# Mutations in a minibinder against a Parabacteroides site-specific recombinase

Target sequence: MEDPSLRRVQLTVRLMFAFSGIAFVDLAHLKWENIRDGILQYHRQKSGSLIQLEIPSGALRLLDELSACTAKESFYLFPFLSGTRTGEAAYKEYNRTLSRFNHDLKLLARSTGVTLPVTSYTIRHSFASFLKEQDVSIEVISELLGHKSIKTTQIYLKSFSLERLSKVNRNCFESVCKPIPKVG

Starting binder sequence: MSKKERFQDLLALGQILFIIQYRQVRKKNGSEDDTEEEKMRAYRKFMRNYLRWVKRNYPDLSDYADELL

Backbone model:
Amino acid sequence: MEDPSLRRVQLTVRLMFAFSGIAFVDLAHLKWENIRDGILQYHRQKSGSLIQLEIPSGALRLLDELSACTAKESFYLFPFLSGTRTGEAAYKEYNRTLSRFNHDLKLLARSTGVTLPVTSYTIRHSFASFLKEQDVSIEVISELLGHKSIKTTQIYLKSFSLERLSKVNRNCFESVCKPIPKVG
Amino acid sequence: MSKKERFQDLLALGQILFIIQYRQVRKKNGSEDDTEEEKMRAYRKFMRNYLRWVKRNYPDLSDYADELL
Repeated sequence: MEDPSLRRVQLTVRLMFAFSGIAFVDLAHLKWENIRDGILQYHRQKSGSLIQLEIPSGALRLLDELSACTAKESFYLFPFLSGTRTGEAAYKEYNRTLSRFNHDLKLLARSTGVTLPVTSYTIRHSFASFLKEQDVSIEVISELLGHKSIKTTQIYLKSFSLERLSKVNRNCFESVCKPIPKVG
Repeated sequence: MSKKERFQDLLALGQILFIIQYRQVRKKNGSEDDTEEEKMRAYRKFMRNYLRWVKRNYPDLSDYADELL
């Protein structure tokens, strides 16, 4: 059994993660011209910052599936905005599609065992926090998120715990203590 | 898409949902980092529930889910 609304929210969550935690407003405004030879390139709606990254090969299928739901007359890549509205009407259309996504996201989260409230922003924050846990540098995370300043990312991610810092130190110590392969 | 590919897509979704759940709970509680054992326990608990959700919504993939339960 596959509910189209259930599948659409799944694809959207997967793609937001694959597109480096892309904000929903940026996802909704993507056009086909933002995809060239497997490269995603766009300017963030909020800041104008340029984002460029290679789409993971496994995500191309997800992109194709979600974009197939887009109305033929729309110039947007994904089925979130009509492209027929301007000014206040476009703003209202965006808020309505965001509200619909957040509603479906909450249903998916509740049914699968996520117990705290979620929004599209939660996905982006969780992407960044996951990279921090994987010891990705704050500078790389900041660039992936399109923050103009590392300070924004620092506020976004707060501090490391004792356990995290200890793990990094232990891994370094153990790395230099590994037996070397035989040479010779 | 093969059943194996469909199941792998659902596993990837489950991993993301766990990341969301685990980071949200820790942030709300203000707790220090869990040990690796505590994190793995939380992961297994979440994924057991998630795999049951997969069986309910995708019964044709139940054999794949049962291999992990």

The target was a phage integrase family site-specific recombinase from Parabacteroides, or possibly one domain of it. The site comprised a basic cluster (Arg7, Arg14, Arg61), a largely nonpolar helix end and loop (Leu108 to Val118), and a helical surface running from Thr122 to Glu133. The 69-residue binder laid its first helix across these regions, while its second helix mainly met the target around Thr112.

All structures and effects were computed, with each effect drawn from a comparison of predicted interfaces rather than a measurement. Each variant was built from and judged against the parent, meaning the best design up to that point.

## A12L, Q21E and N49K

For this binder, A12L, Q21E and N49K were predicted to hinder binding greatly. Leu12 still touched target Arg14, and Glu21 retained the hydrogen bonds to target Thr115. Lys49, however, lost the asparagine's hydrogen bond to the backbone of target Thr112, and the binder shifted. That loss or the new charges may have been responsible.

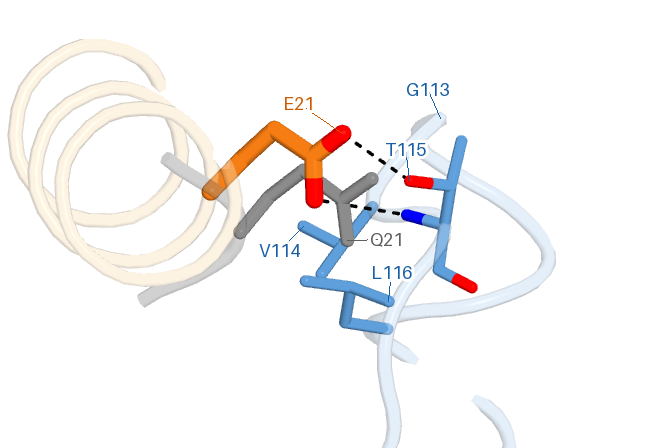
Q21E beside target Val114, Thr115 and Leu116, with the old side chain in gray, the new one in orange and target residues in blue. The close-ups each come from a single predicted structure, whose polar contacts are dashed; the text follows the consensus of the predictions, so the two can differ.

## L13Q, L17Y and I20V

The predicted effect of L13Q, L17Y and I20V on binding was a large reduction. In the parent, Leu13 lay against target Gln10, Val13 and Arg14, and Leu17 against target Thr112 and Val114. The variant could not be placed reliably, so disruption of this packing by polar glutamine or bulky tyrosine remained an inference.

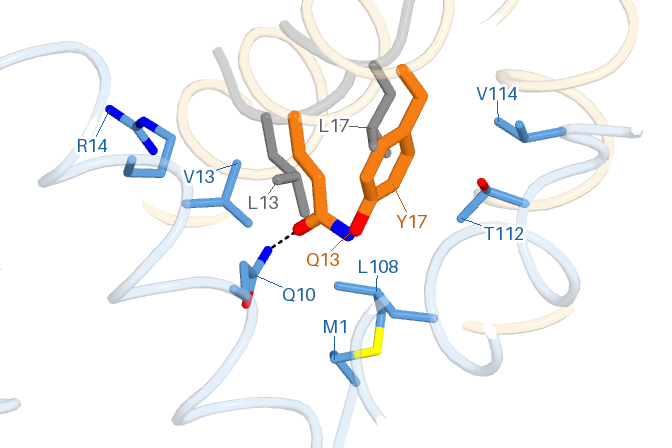
L13Q and L17Y with target Gln10, Val13, Arg14, Thr112 and Val114.

## D9E and F46L

The pair D9E and F46L underperformed the parent in predicted binding. Glu9 preserved the salt bridges to target Arg7, Arg14 and Arg61 but lost a backbone hydrogen bond to Arg14. Leu46 still covered target Gly113 and Val114, although nearby binder Asn49 lost its bond to target Thr112. Either mutation could have loosened the fit.

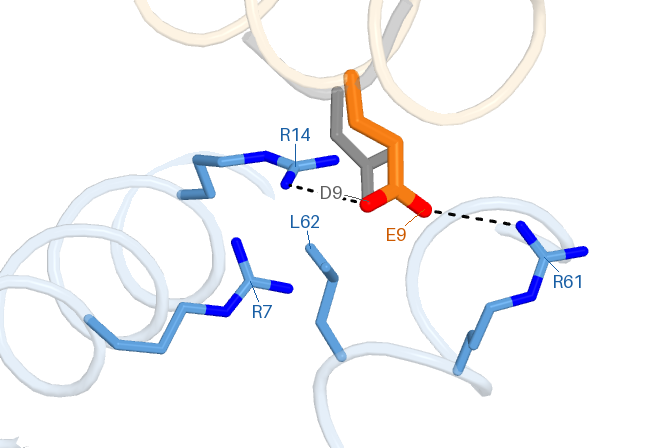
D9E among target Arg7, Arg14, Arg61 and Leu62.

## L13F and W53Y

The L13F and W53Y variant appeared in the model to bind less strongly than the parent. Phe13 exchanged contact with target Arg14 for Leu108. Trp53 had spanned target Leu6, Leu108, Ser111 and Thr112, whereas Tyr53 reached neither leucine and lost the hydrogen bond to Ser111. The smaller ring probably covered this patch less well.

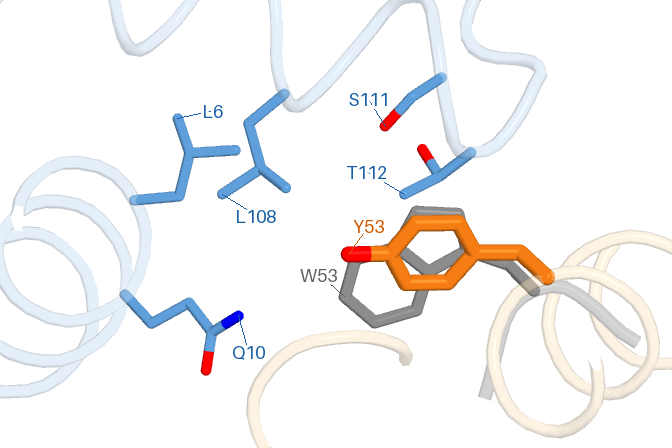
W53Y with target Leu6, Leu108, Ser111 and Thr112.

## L17W and V25F

L17W with V25F was predicted to hinder binding severely. Trp17 reached target Leu108 and Ala109 and hydrogen-bonded to Thr112, while Phe25 found no stable partner. The binder moved, and its Gln21 lost contact with target Val114 and a hydrogen bond to Thr115. The indole may have been too large for the space that leucine had filled.

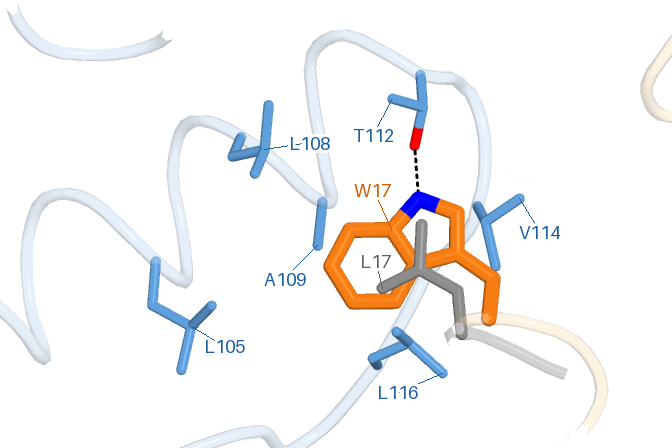
L17W with target Leu108, Ala109, Thr112 and Val114.

## L10F and N57G

Judged against the parent, the computed effect of L10F and N57G was a large loss of binding. Both positions had only grazed the target, but elsewhere binder Leu13, Asn49 and Trp53 lost interactions with target Val13, Thr112 and Leu6, respectively. The cause was probably indirect, perhaps glycine destabilizing the second helix.

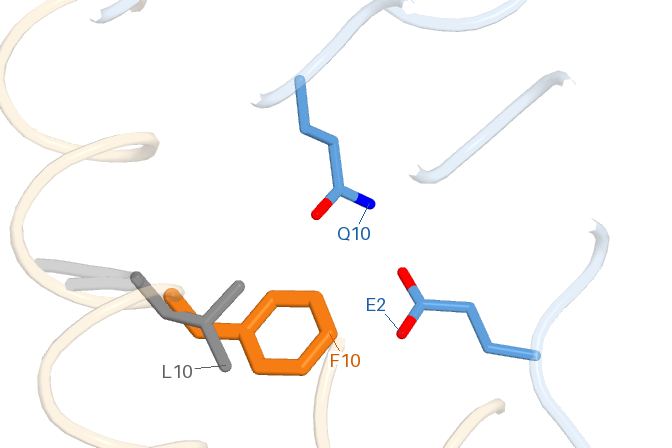
L10F near target Glu2 and Gln10.

## D9Y, W53Y and N57Q

The set D9Y, W53Y and N57Q fell far below the parent in predicted binding. No dependable arrangement of the complex emerged. Removing the charge that faced the target arginines and shrinking the ring that faced target Leu6 and Leu108 were both plausible causes.

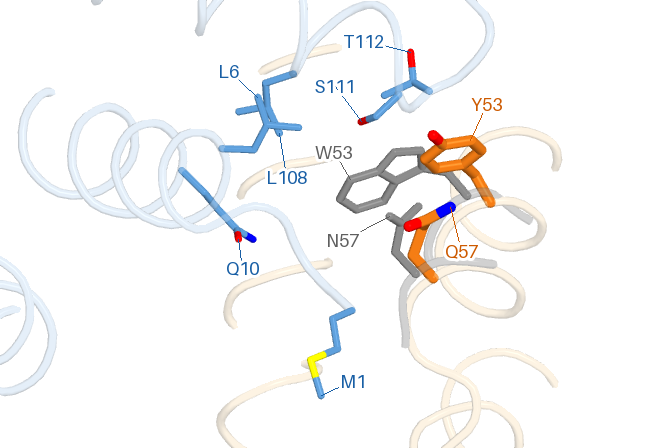
W53Y and N57Q with target Leu6, Gln10, Leu108, Ser111 and Thr112.

## D9W, K28V and W53S

The D9W, K28V and W53S variant was expected to bind much less strongly than the parent. Its position on the target was uncertain. Tryptophan could not supply the salt bridges of Asp9, serine offered little of the nonpolar surface of Trp53, and valine may have been too short to reach target Leu116 as Lys28 had.

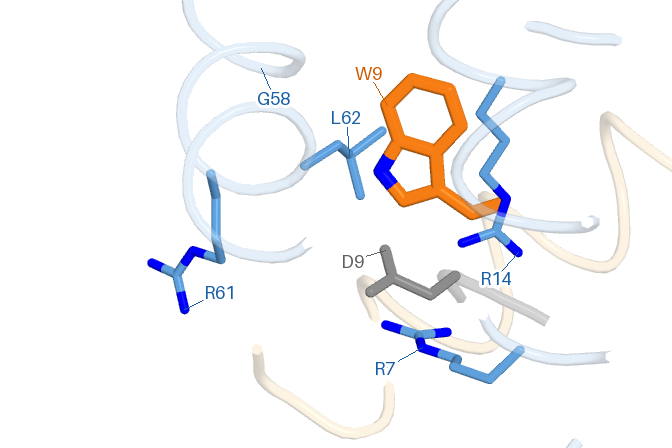
D9W with target Arg7, Arg14, Gly58, Arg61 and Leu62.

## Q24L and N49H

For this binder, Q24L and N49H were predicted to help binding, and the variant replaced the starting design as parent. Leu24 gave up a hydrogen bond to the backbone of target Pro117 but stayed against Leu116 and Thr122, a surface that plausibly suited a nonpolar side chain. His49 bonded to the backbone of target Ser111 instead of Thr112, while resting against the latter. Binder Arg23 also traded its salt bridge with target Glu133 for contacts with His125 and Ser126. Neither mutation was tested alone.

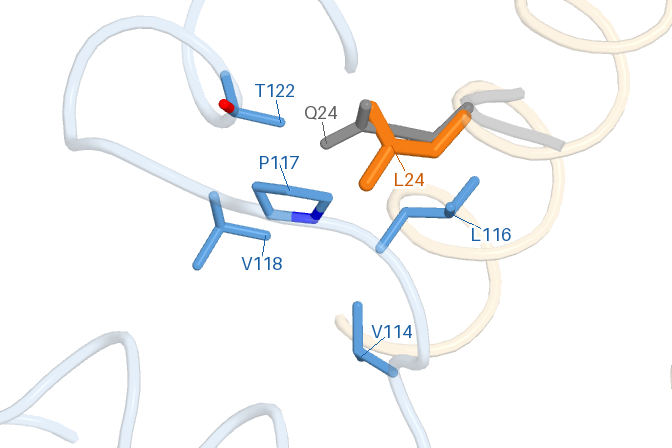
Q24L with target Leu116, Pro117, Val118 and Thr122.

## D9E and Q21H

The modelled effect of D9E and Q21H on binding was roughly neutral, and the parent was retained. Glu9 paired with target Arg14 and Arg61 but no longer with Arg7. His21 remained on target Val114 without the glutamine's hydrogen bonds to Thr115, suggesting that those bonds were dispensable here.

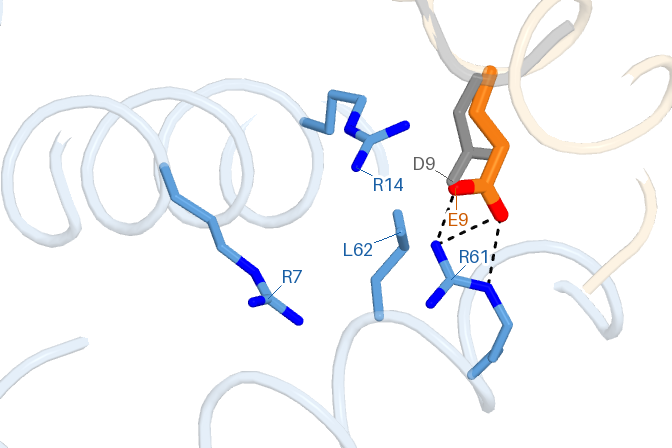
D9E beside target Arg7, Arg14, Arg61 and Leu62.

## L17W and Y58E

The pair L17W and Y58E underperformed the parent by a wide margin in predicted binding. Trp17 again reached target Leu108 and Ala109, and again the binder shifted, consistent with crowding. Tyr58 had hydrogen-bonded to target Glu2 and Gln10, whereas Glu58 brought a negative charge close to Glu2, probably adding repulsion.

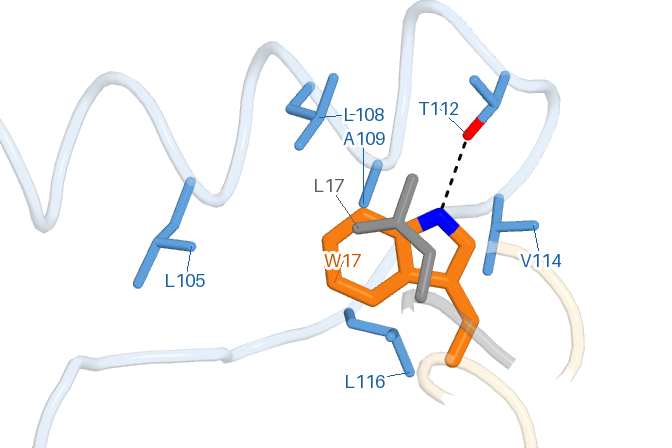
L17W among target Leu108, Ala109, Thr112, Val114 and Leu116.

## Q21H, R23Q and N57T

The Q21H, R23Q and N57T variant appeared in the model to bind more strongly, and it became the parent. Gln23 left target His125, stayed against Ser126 and Ser129, and gained a hydrogen bond to Glu133. Binder Ile20 replaced Ile19 against target Ser126. His21 kept only the contact with target Val114, and Thr57 merely brushed target Leu6. The shorter, neutral Gln23 may have fitted the target helix better, but its contribution was not isolated.

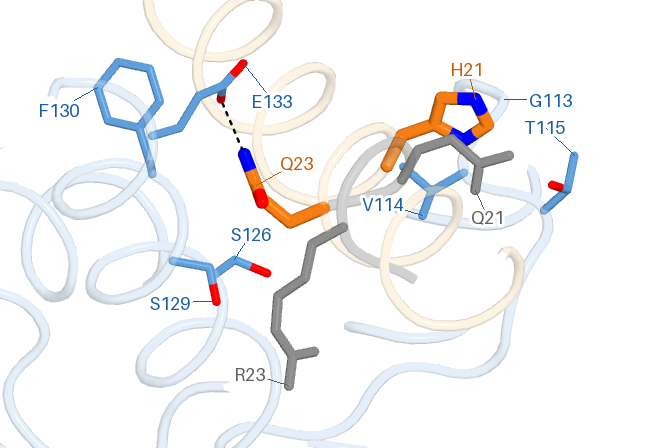
R23Q and Q21H with target Val114, Thr115, Ser126, Ser129 and Glu133.

## I19L, L24I and K39F

Together, I19L, L24I and K39F were predicted to hinder binding sharply. Leu19 kept target Phe130 but lost Phe17, while Ile24 had the same partners as leucine. Phe39 gave up the salt bridge to target Glu133 and made no lasting contact in return. The changes at positions 19 and 39 were thus the likelier causes.

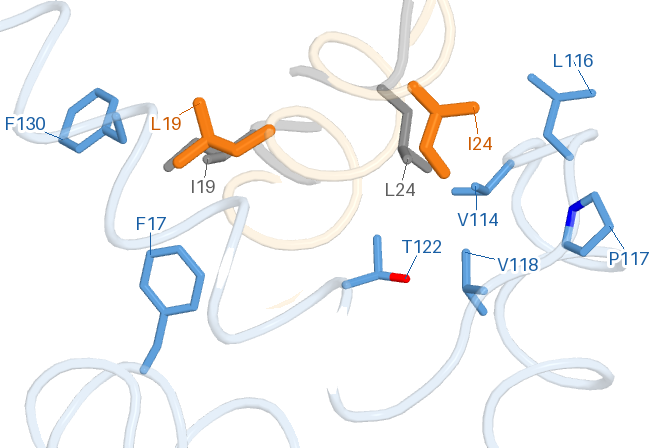
L24I and I19L with target Phe17, Leu116, Thr122 and Phe130.

## L24K, F46M and Y58W

The predicted effect of L24K, F46M and Y58W was a steep reduction in binding. Lys24 restored a hydrogen bond to the backbone of target Pro117 but brought a charge near nonpolar Leu116. Met46 lost the ring's close fit over target Gly113 and Val114, and Trp58 lost the hydrogen bonds to target Glu2 and Gln10. Binder His49 also released target Ser111, so several losses may have accumulated.

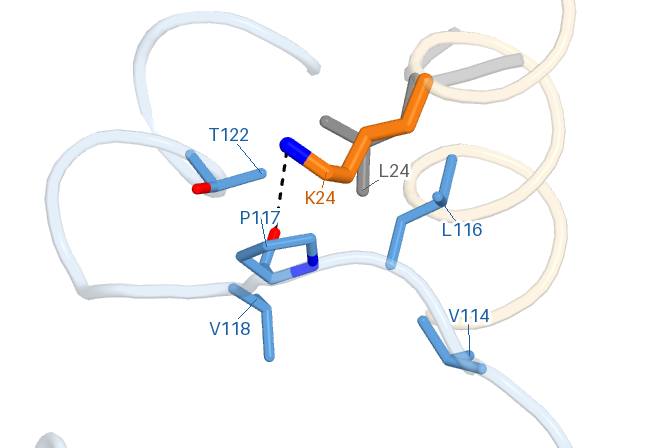
L24K with target Leu116, Pro117, Val118 and Thr122.

## D9L, H21F and R26P

The set D9L, H21F and R26P trailed the parent greatly in predicted binding. The model gave no trustworthy placement. Leu9 removed the charge facing the target arginines, while Pro26 replaced an arginine paired with target Glu133 and may have distorted the first helix. The role of Phe21 was unresolved.

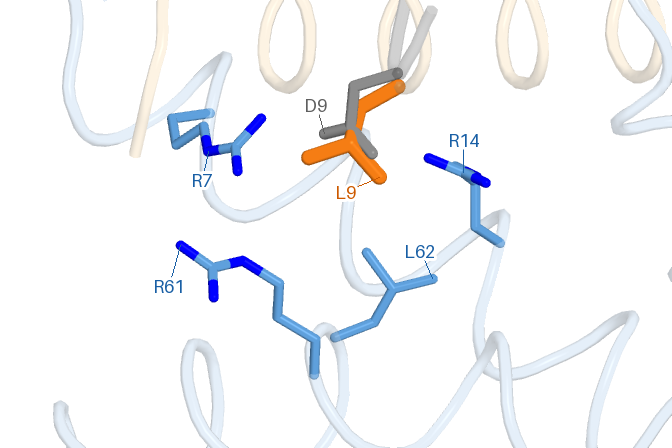
D9L with target Arg7, Arg14, Arg61 and Leu62.

## E32I and F46Y

The E32I and F46Y variant was expected to bind about as strongly as the parent and was not carried forward. Unlike the glutamate, Ile32 in the binder loop touched target Ser161 and formed a backbone hydrogen bond with it. Tyr46 kept a ring over target Gly113 and Val114 and added a bond to the backbone of Thr112. The extra contacts brought no evident benefit.

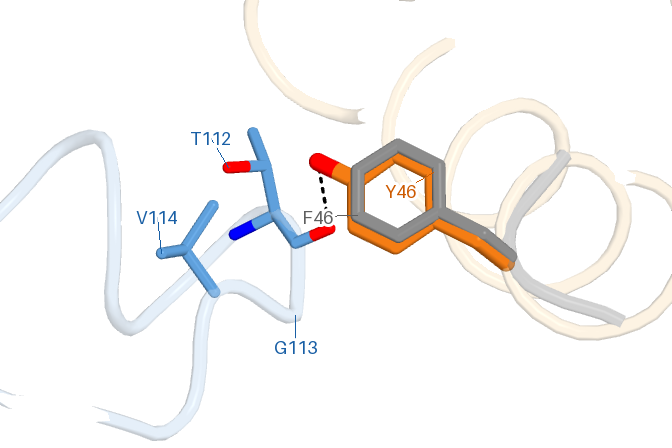
F46Y over target Thr112, Gly113 and Val114.

## M1L and Y22F

For this binder, M1L and Y22F were predicted to be about neutral for binding, leaving the parent unchanged. Leu1 lay against target Arg61 as methionine had, and Phe22, like tyrosine, scarcely reached target Glu133. Neither the sulfur nor the hydroxyl seemed important.

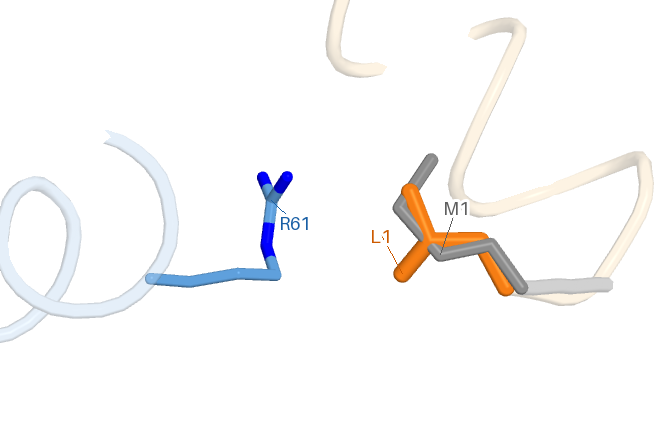
M1L beside target Arg61.

## D9E, I20E and E32D

The computed effect of D9E, I20E and E32D on binding was a large reduction. The binder shifted, and none of the new side chains held a consistent contact with the target. Because D9E had been tolerated in one earlier variant and Glu32 had lacked a partner, the likeliest cause was the charge replacing Ile20, which had rested against target Ser126.

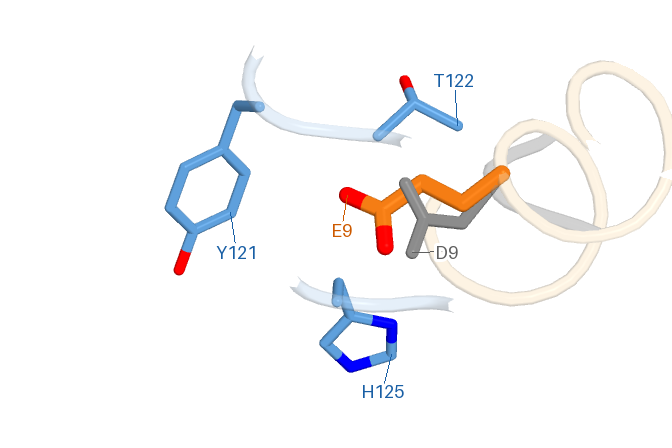
D9E with the old binder laid onto the new pose, shown with target Tyr121, Thr122 and His125.

## The resulting design and the target's preferences

The best design carried Q24L and N49H together with Q21H, R23Q and N57T. It was predicted to bind far better than the starting design, and its interface was modelled with confidence.

Final binder sequence: MSKKERFQDLLALGQILFIIHYQLVRKKNGSEDDTEEEKMRAYRKFMRHYLRWVKRTYPDLSDYADELL

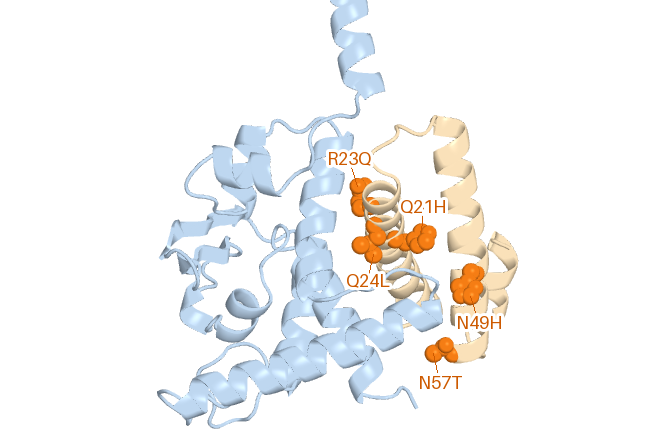
The final complex, with the target in pale blue, the binder in pale orange and side chains that differ from the start as orange spheres.

The predictions favored an acid at binder position 9, preferably aspartate, facing target Arg7, Arg14 and Arg61. Along the first helix they favored aliphatic side chains: Leu13, Ile16 and Ile19 across target Gln10, Arg14, Phe17 and Phe130, Leu17 on target Thr112 and Val114, Ile20 on target Ser126, and Leu24 on target Leu116 and Thr122. Rings suited the target surface from Leu108 to Val114, which was covered by binder His21, His49, Trp53 and either phenylalanine or tyrosine at position 46. Binder Gln23, Arg26 and Lys39 supplied polar or basic partners for target Glu133, and binder Tyr58 hydrogen-bonded to target Glu2 and Gln10.

Since mutations were always made in groups, preferences at single positions remained inferences. The predictions disfavored variants that removed the acid at binder position 9, placed a large aromatic at 17, shrank Trp53, introduced charge at 20 or 24, set an acid beside target Glu2, or put glycine or proline into a helix. Overall, they favored matched charges and well-sized nonpolar side chains more consistently than additional hydrogen bonds.